Student: The target is a MoaD/ThiS family protein from Caldalkalibacillus: MHIYLRAYGHLEHYLQQGEYAGDDQQWVKLKTDSLSIKSIIRSLGIPDQEVCFLVRNGEFMDWDEQVQEGDRIELIPPIEGG

The starting antibody Fv, with each chain numbered sequentially, is: VH: QVQLQQSGAELVRPGTSVKISCKASGYTFTDLRIGWVKQRPGHGLEWIGDIYAGSGNTNYNEKFKGKATLTADTSSSTAYMQLSSLTSEDSAVYFCATSVNLENYWGQGTTLTVSS VL: DIQMTQSSSSFSVSLGDRTTITCKASEDIRNLVAWFQQKPGNAPRLLISGYNMLATGVPSRFSGSGSGKDYTLSITSLQTEDVATYYCQQTRDYPKTFGGGTKLEIK

Co-folded model of the target and the binder:
Amino acid sequence: MHIYLRAYGHLEHYLQQGEYAGDDQQWVKLKTDSLSIKSIIRSLGIPDQEVCFLVRNGEFMDWDEQVQEGDRIELIPPIEGG
Amino acid sequence: QVQLQQSGAELVRPGTSVKISCKASGYTFTDLRIGWVKQRPGHGLEWIGDIYAGSGNTNYNEKFKGKATLTADTSSSTAYMQLSSLTSEDSAVYFCATSVNLENYWGQGTTLTVSS
Amino acid sequence: DIQMTQSSSSFSVSLGDRTTITCKASEDIRNLVAWFQQKPGNAPRLLISGYNMLATGVPSRFSGSGSGKDYTLSITSLQTEDVATYYCQQTRDYPKTFGGGTKLEIK
Repeated sequence: MHIYLRAYGHLEHYLQQGEYAGDDQQWVKLKTDSLSIKSIIRSLGIPDQEVCFLVRNGEFMDWDEQVQEGDRIELIPPIEGG
Repeated sequence: QVQLQQSGAELVRPGTSVKISCKASGYTFTDLRIGWVKQRPGHGLEWIGDIYAGSGNTNYNEKFKGKATLTADTSSSTAYMQLSSLTSEDSAVYFCATSVNLENYWGQGTTLTVSS
Repeated sequence: DIQMTQSSSSFSVSLGDRTTITCKASEDIRNLVAWFQQKPGNAPRLLISGYNMLATGVPSRFSGSGSGKDYTLSITSLQTEDVATYYCQQTRDYPKTFGGGTKLEIK
């Protein structure tokens, strides 16, 4: 199964380990056997508390929702310093 | 109830250093980042950097690299910002802030005056 | 760095009026904008977080809108407690830059 991830702020570092290296990366294509977004995020080395909420295909995603082939998921960090 | 309590106002001379504290309560300190913001009169708000209290990992605005050093003490649930080589340009109010879920909390501010 | 521009530094409004405050980003920030209210002597207060989410405890007369580079904070039925300086902040990239602020005054 393939999904597409995009991260913002300090989370971008965690997605730059793959073939995407650079400043203006939009989406990282990920091959995964997992249906759990939480398991996928952990497999990238992202601590649970570093992601505030998820947006799947332009809409808020609950943490217990299953991912589907071709999903576009945005990882939103906590708002800090304002 | 989440609270960030900052240390009191400082009056210091140029060329010295100062360490501002931000004591957190009402949440698990090691779970979240604490950010720091500078406000000079007439200059609005500037983001300085943040620290993830759980690991001590930091991100700095390049403008403040070498000026500000962010640390965290998990035993006291306190974040610190040290400002070095002080000049009059460092005179400002400094805030710490954190986000707990979708809620945003700020310290009361610490006024720093650097006077020759 | 992504620059955030608030074109008006101040303006006066009448009680009960609707007003808007605008903010322009130098790049597409994908609706990752926050809006803050600050009164003299106080810390900033979050009003609107990314994707136009109203912060807890903020009155529903505050709302955010916009996309791409252009964003707006709206205040309907302006009240005396809304006299403050308002800042936008982009949260897409480090450093998390603020706009210069817009001060609202009562006519």

Tutor: All the structures and binding effects we discuss are computed, not measured.

Student: What happens with heavy-chain R33K plus light-chain S49D and Q89E?

Tutor: Predicted binding is weaker, so the starting design remains our template, the best so far. There, heavy-chain R33 hydrogen-bonds to target H10 and forms a salt bridge with target E50. Light-chain S49 rests against target I79, and light-chain Q89 bonds to the backbone of target G81. The variant cannot be placed reliably, and no single swap can be blamed.

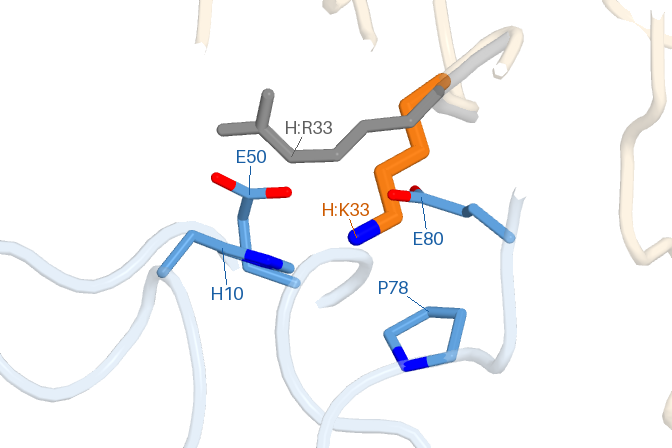
Heavy-chain R33K, overlaid on the earlier pose near target H10 and E50, with the old side chain gray, the new one orange and target residues blue. These views use one predicted model apiece and draw its polar contacts as dashes; the discussion ignores those that don't recur across predictions.

Student: What about heavy-chain S99L, in CDR-H3?

Tutor: It is predicted to destabilize the complex. Serine hydrogen-bonds to the backbone of target I79, which a leucine side chain cannot do. That may be the cost in this template, though the new binding geometry is uncertain.

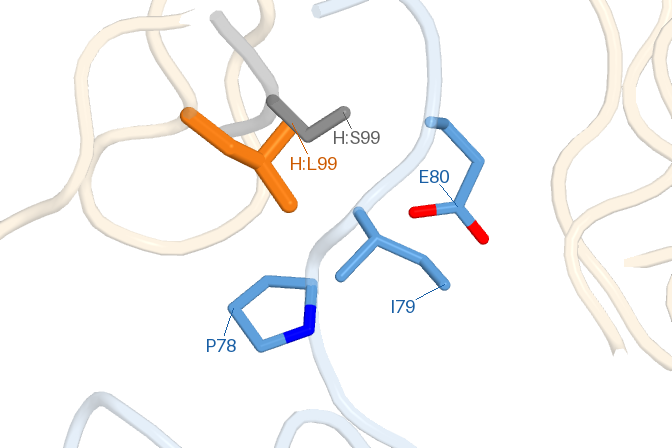
Heavy-chain S99L beside target P78, I79 and E80.

Student: And heavy-chain D50N with light-chain Q89I and T91L?

Tutor: Predicted affinity increases, and this becomes the template. Heavy-chain D50N removes a negative charge near target E80, plausibly easing repulsion. In the light chain, I89 gives up the bond to target G81, while L91 keeps the contact with target I79 using a greasier side chain. Light-chain L46 also reaches that isoleucine, and light-chain K96 gains bonds to the target backbone. The swaps' contributions cannot be separated.

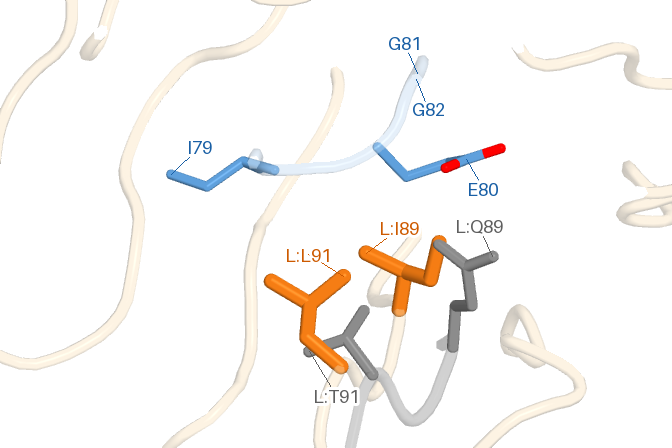
Light-chain Q89I and T91L near target I79 through G82.

Student: Suppose heavy-chain S99L comes with light-chain G50Y, M53Q and Y94L.

Tutor: That variant is a better predicted binder, and all four swaps carry forward. Light-chain Y50, in CDR-L2, covers a hydrophobic patch of target F53, V55, F60 and I76, where glycine made no lasting contact. Light-chain Q53 stays against target F60, and light-chain L94 still touches target G9 and H10, without tyrosine's hydrogen bond. Heavy-chain L99 trades its bond to target I79 for contact with P78. Since that swap was unfavorable alone, its companions may offset or accommodate it.

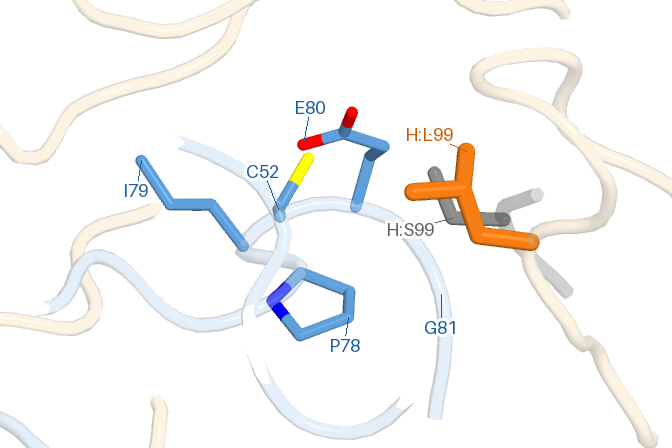
Heavy-chain S99L among target C52, P78, I79 and E80.

Student: How do heavy-chain R33N and N50H fare with light-chain S49Y and L91T?

Tutor: Predicted binding is much weaker. The variant gives up heavy-chain R33, which pairs with target E50, and light-chain L91, which lies against target P77 and I79. The other two positions only graze the target in the template. Losing the charge and hydrophobic bulk could matter, but there is no dependable model of the new interface.

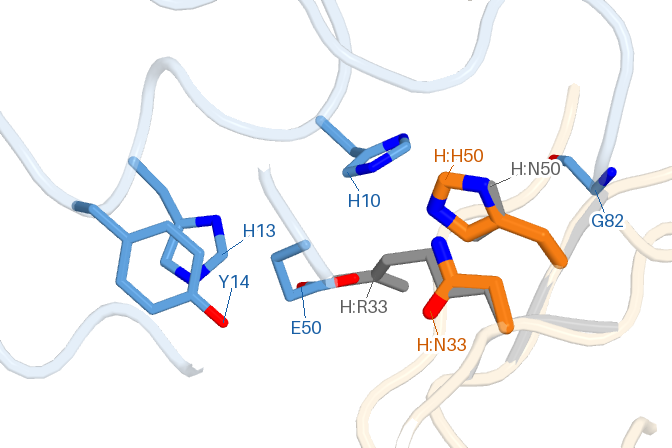
Heavy-chain R33N and N50H, overlaid on the earlier pose near target H10, E50 and G82.

Student: What does the reversal light-chain L94Y do alone?

Tutor: Predicted affinity decreases. Leucine at this CDR-L3 position touches target G9 and H10, whereas tyrosine now touches only H10. The backbone hydrogen bond between light-chain R92 and target G9 also disappears, suggesting that leucine seats this loop better.

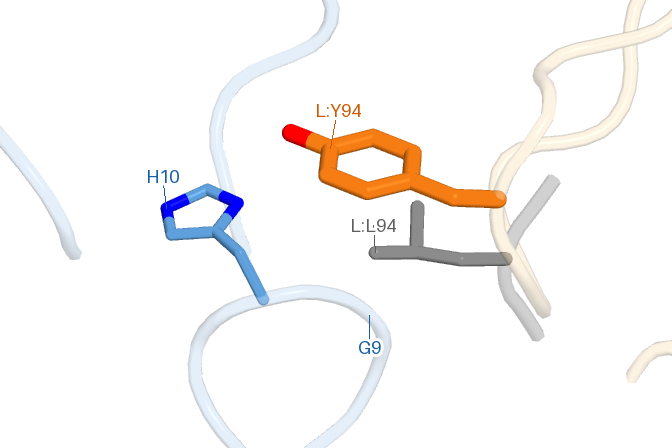
Light-chain L94Y beside target G9 and H10.

Student: And the reversal light-chain Y50G?

Tutor: It is predicted to destabilize the complex greatly, and no trustworthy placement emerges. Glycine has no side chain to cover target F53, V55, F60 and I76. Because the swap comes alone, it supports a major role for the tyrosine, probably in burying that patch.

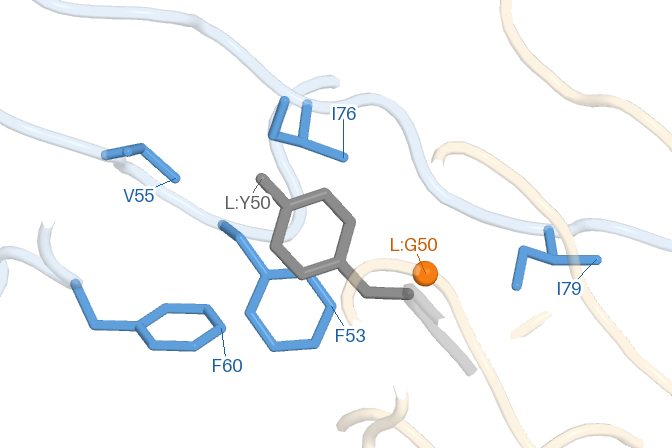
Light-chain Y50G facing target F53, V55, F60 and I76.

Student: What comes of light-chain L94K?

Tutor: It makes a poorer predicted binder. Lysine keeps neither of leucine's contacts with target G9 and H10, although heavy-chain R33 regains a bond to that histidine. The flexible, charged side chain may prefer solvent.

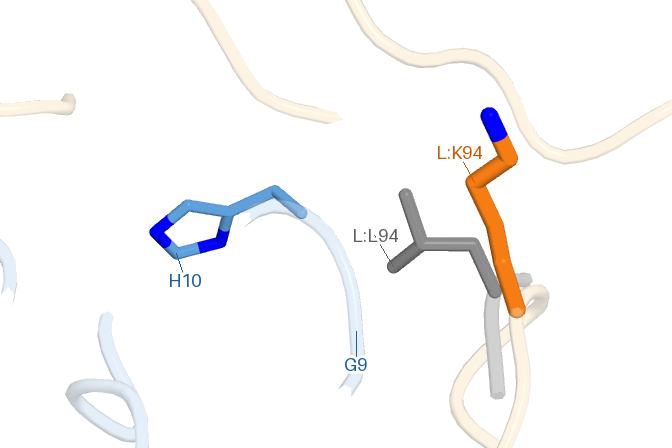
Light-chain L94K near target G9 and H10.

Student: How about heavy-chain N104K, in CDR-H3?

Tutor: Predicted affinity decreases sharply. Asparagine only brushes target E80 and G81, while lysine lies against target I79 and E80 and bonds to the latter's backbone. These added contacts do not explain the result.

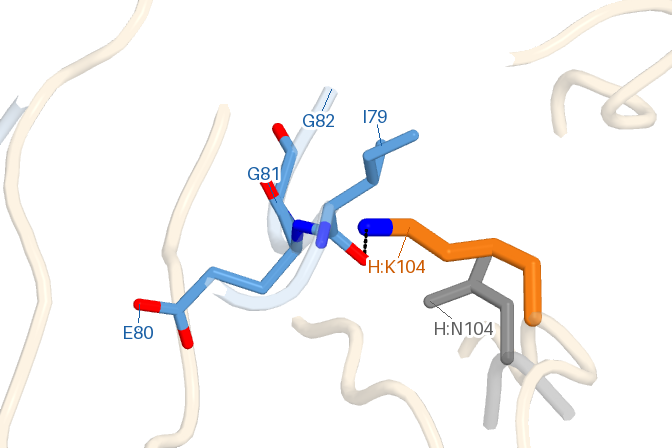
Heavy-chain N104K alongside target I79 through G82.

Student: And light-chain K96Y, in CDR-L3?

Tutor: Predicted binding is stronger, so the tyrosine joins the template. Lysine bonded to the backbone of target I79. Tyrosine instead rests on target G9 and hydrogen-bonds to both the backbone and side chain of target H10. A rigid ring with a polar tip seems well suited to this loop, where glycine leaves the backbone accessible.

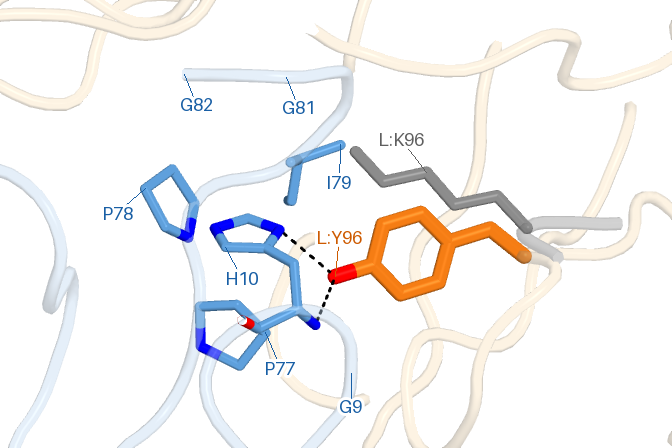
Light-chain K96Y with target G9, H10, I79 and G82.

Student: What does heavy-chain G35H do?

Tutor: The variant is a far poorer predicted binder. This CDR-H1 glycine scarcely meets target E80. Histidine reaches target G81 and G82 and bonds to the G82 backbone, but light-chain F36 loses contact with target I79. The extra bulk may displace the target's C-terminal tail.

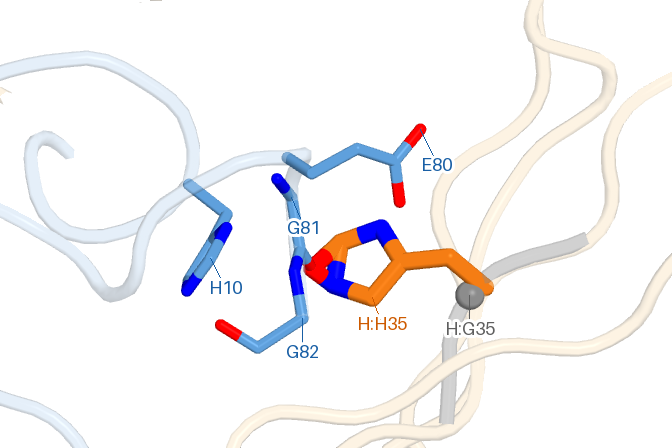
Heavy-chain G35H near target E80, G81 and G82.

Student: What about light-chain L91Y?

Tutor: This swap is predicted to stabilize the complex, and it is kept. The ring retains leucine's contact with target I79 and extends to P77, and aromatic rings often sit well against proline. Heavy-chain T98 gains a backbone bond with target E80, light-chain F36 meets target G81, and heavy-chain R33 bonds to target H10. The tail may be settling more snugly.

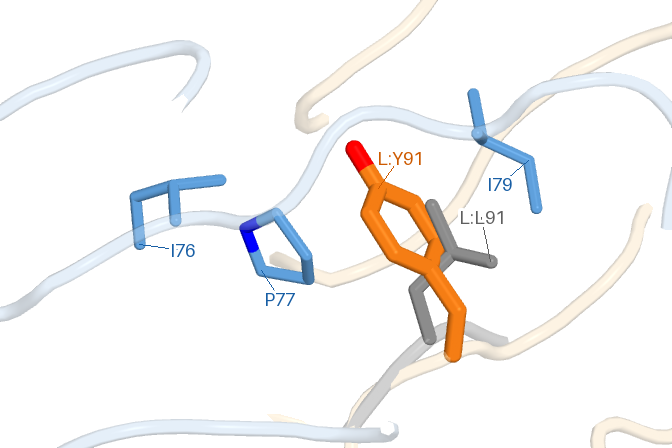
Light-chain L91Y beside target I76, P77 and I79.

Student: And light-chain R30Y, in CDR-L1?

Tutor: Predicted affinity is essentially unchanged, so arginine stays. Both residues touch target R6 and Y8. Tyrosine removes a positive charge near target R6 and bonds to target Q26, but forfeits the hydrogen bond to target Y8 and the salt bridge with target E74. Gains and losses appear to cancel.

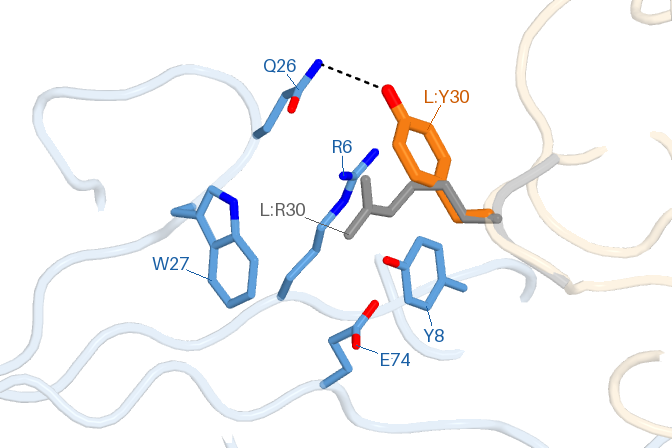
Light-chain R30Y among target R6, Y8, Q26 and E74.

Student: How does light-chain L94H fare?

Tutor: Predicted binding is much weaker. Contact shifts from target G9 to H10. Despite some new contacts elsewhere, heavy-chain N50 loses its bond to target H10, and heavy-chain Y52 leaves target P47 and E50. Like the tyrosine and lysine replacements, histidine gives up leucine's contact with target G9, which may be their shared problem.

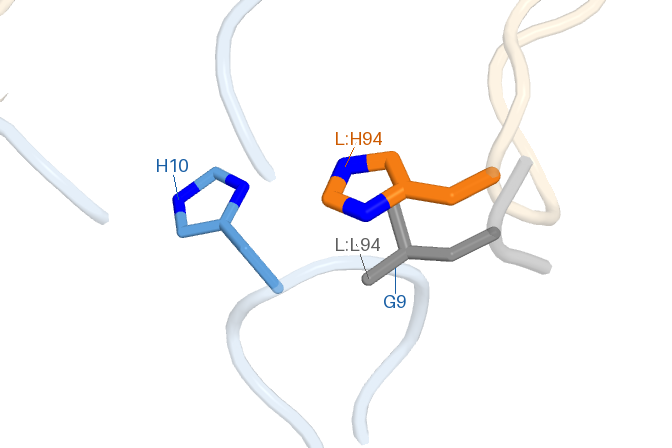
Light-chain L94H next to target G9 and H10.

Student: Suppose heavy-chain N104D is combined with light-chain I89S and Y96W.

Tutor: Together they are predicted to destabilize the complex severely. Heavy-chain D104 loses asparagine's bond to the backbone of target E80, whose charge may repel it. Light-chain S89 loses isoleucine's contact with target G82. Light-chain W96 touches target H10, I79 and E80 but lacks tyrosine's bonds to the histidine. Any of these could contribute.

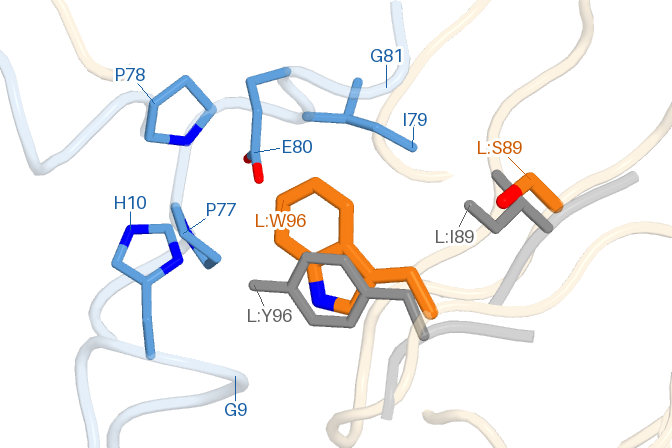
Light-chain Y96W and I89S near target G9, H10, I79 and E80.

Student: What about G35H, N50H and N59S, all in the heavy chain?

Tutor: Predicted affinity decreases steeply. In CDR-H2, H50 loses asparagine's bonds to target H10 and E80, and S59 drops a marginal contact. Heavy-chain H35 bonds to target E80, but heavy-chain W47 and T98 lose their bonds to the tail's backbone. That again fits crowding at position 35, though this variant does not isolate it.

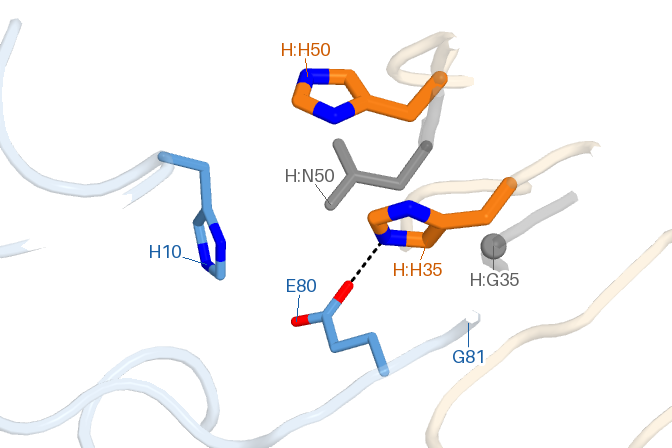
Heavy-chain G35H and N50H with target H10, E80 and G81.

Student: And light-chain Y50M?

Tutor: It gives a poorer predicted binder. Methionine still reaches target F60 and I76 but misses F53 and V55. This patch seems to reward the breadth of a ring as well as hydrophobicity.

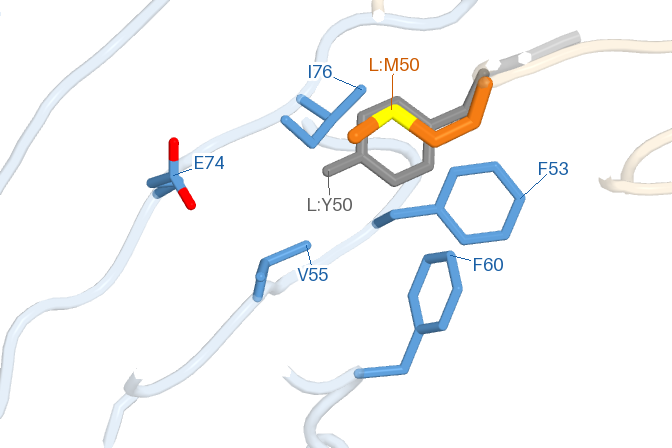
Light-chain Y50M facing target F53, V55, F60 and I76.

Student: What happens with heavy-chain L32N?

Tutor: Predicted binding is about the same, and the template keeps leucine. This CDR-H1 residue leans on target Q49, which asparagine only skims. Heavy-chain R33 also loses its bond to target H10, and heavy-chain L99 its contact with target E80, apparently at little cost.

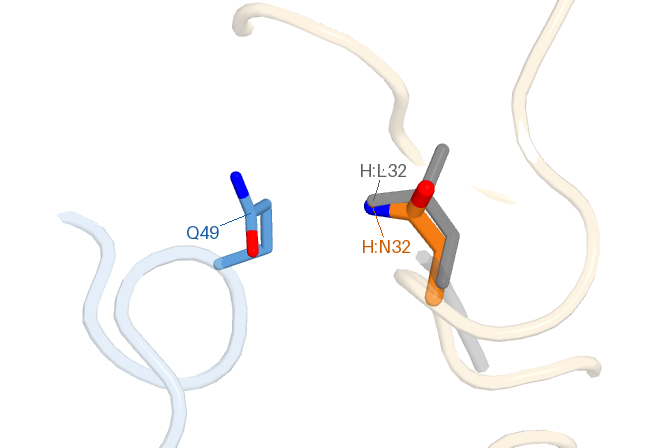
Heavy-chain L32N beside target Q49.

Student: Which design is best overall?

Tutor: The template carrying heavy-chain D50N and S99L with light-chain G50Y, M53Q, Q89I, T91Y, Y94L and K96Y. It is a far better predicted binder than the start, with a confidently modelled interface. Its sequence is: VH: QVQLQQSGAELVRPGTSVKISCKASGYTFTDLRIGWVKQRPGHGLEWIGNIYAGSGNTNYNEKFKGKATLTADTSSSTAYMQLSSLTSEDSAVYFCATLVNLENYWGQGTTLTVSS VL: DIQMTQSSSSFSVSLGDRTTITCKASEDIRNLVAWFQQKPGNAPRLLISYYNQLATGVPSRFSGSGSGKDYTLSITSLQTEDVATYYCIQYRDLPYTFGGGTKLEIK

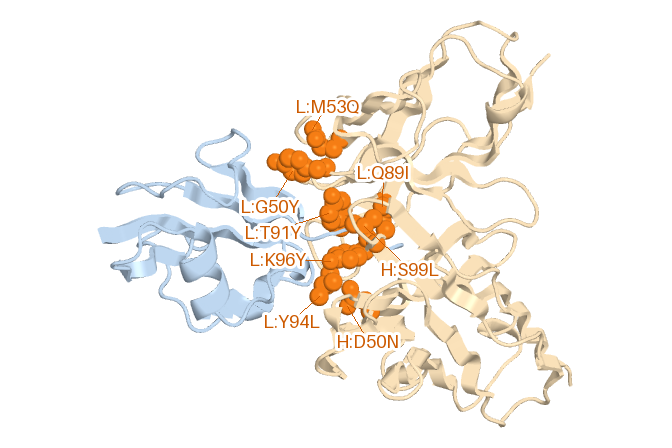
The whole final complex, with the target pale blue, the binder pale orange and side chains that differ from the start as orange spheres.

Student: So what does this target want from a binder?

Tutor: The predictions favor three light-chain tyrosines, each supported by a single swap. Y50 covers the target's F53, V55, F60 and I76 patch, Y91 lies against target P77 and I79, and Y96 hydrogen-bonds to target H10. They also favor leucine at light-chain 94, against target G9, over tyrosine, lysine or histidine.

With less certainty, because those swaps come in groups, they favor a positive heavy-chain R33 opposite target E50 and a neutral, polar heavy-chain N50 near target H10 and E80. Light-chain 30 and heavy-chain 32 each tolerate the one alternative tried.

They argue against losing the ring at light-chain 50, adding histidine's bulk at heavy-chain G35 and, probably, placing either charge at heavy-chain N104. Around the target's tail, a swap can add contacts and still leave predicted binding much weaker.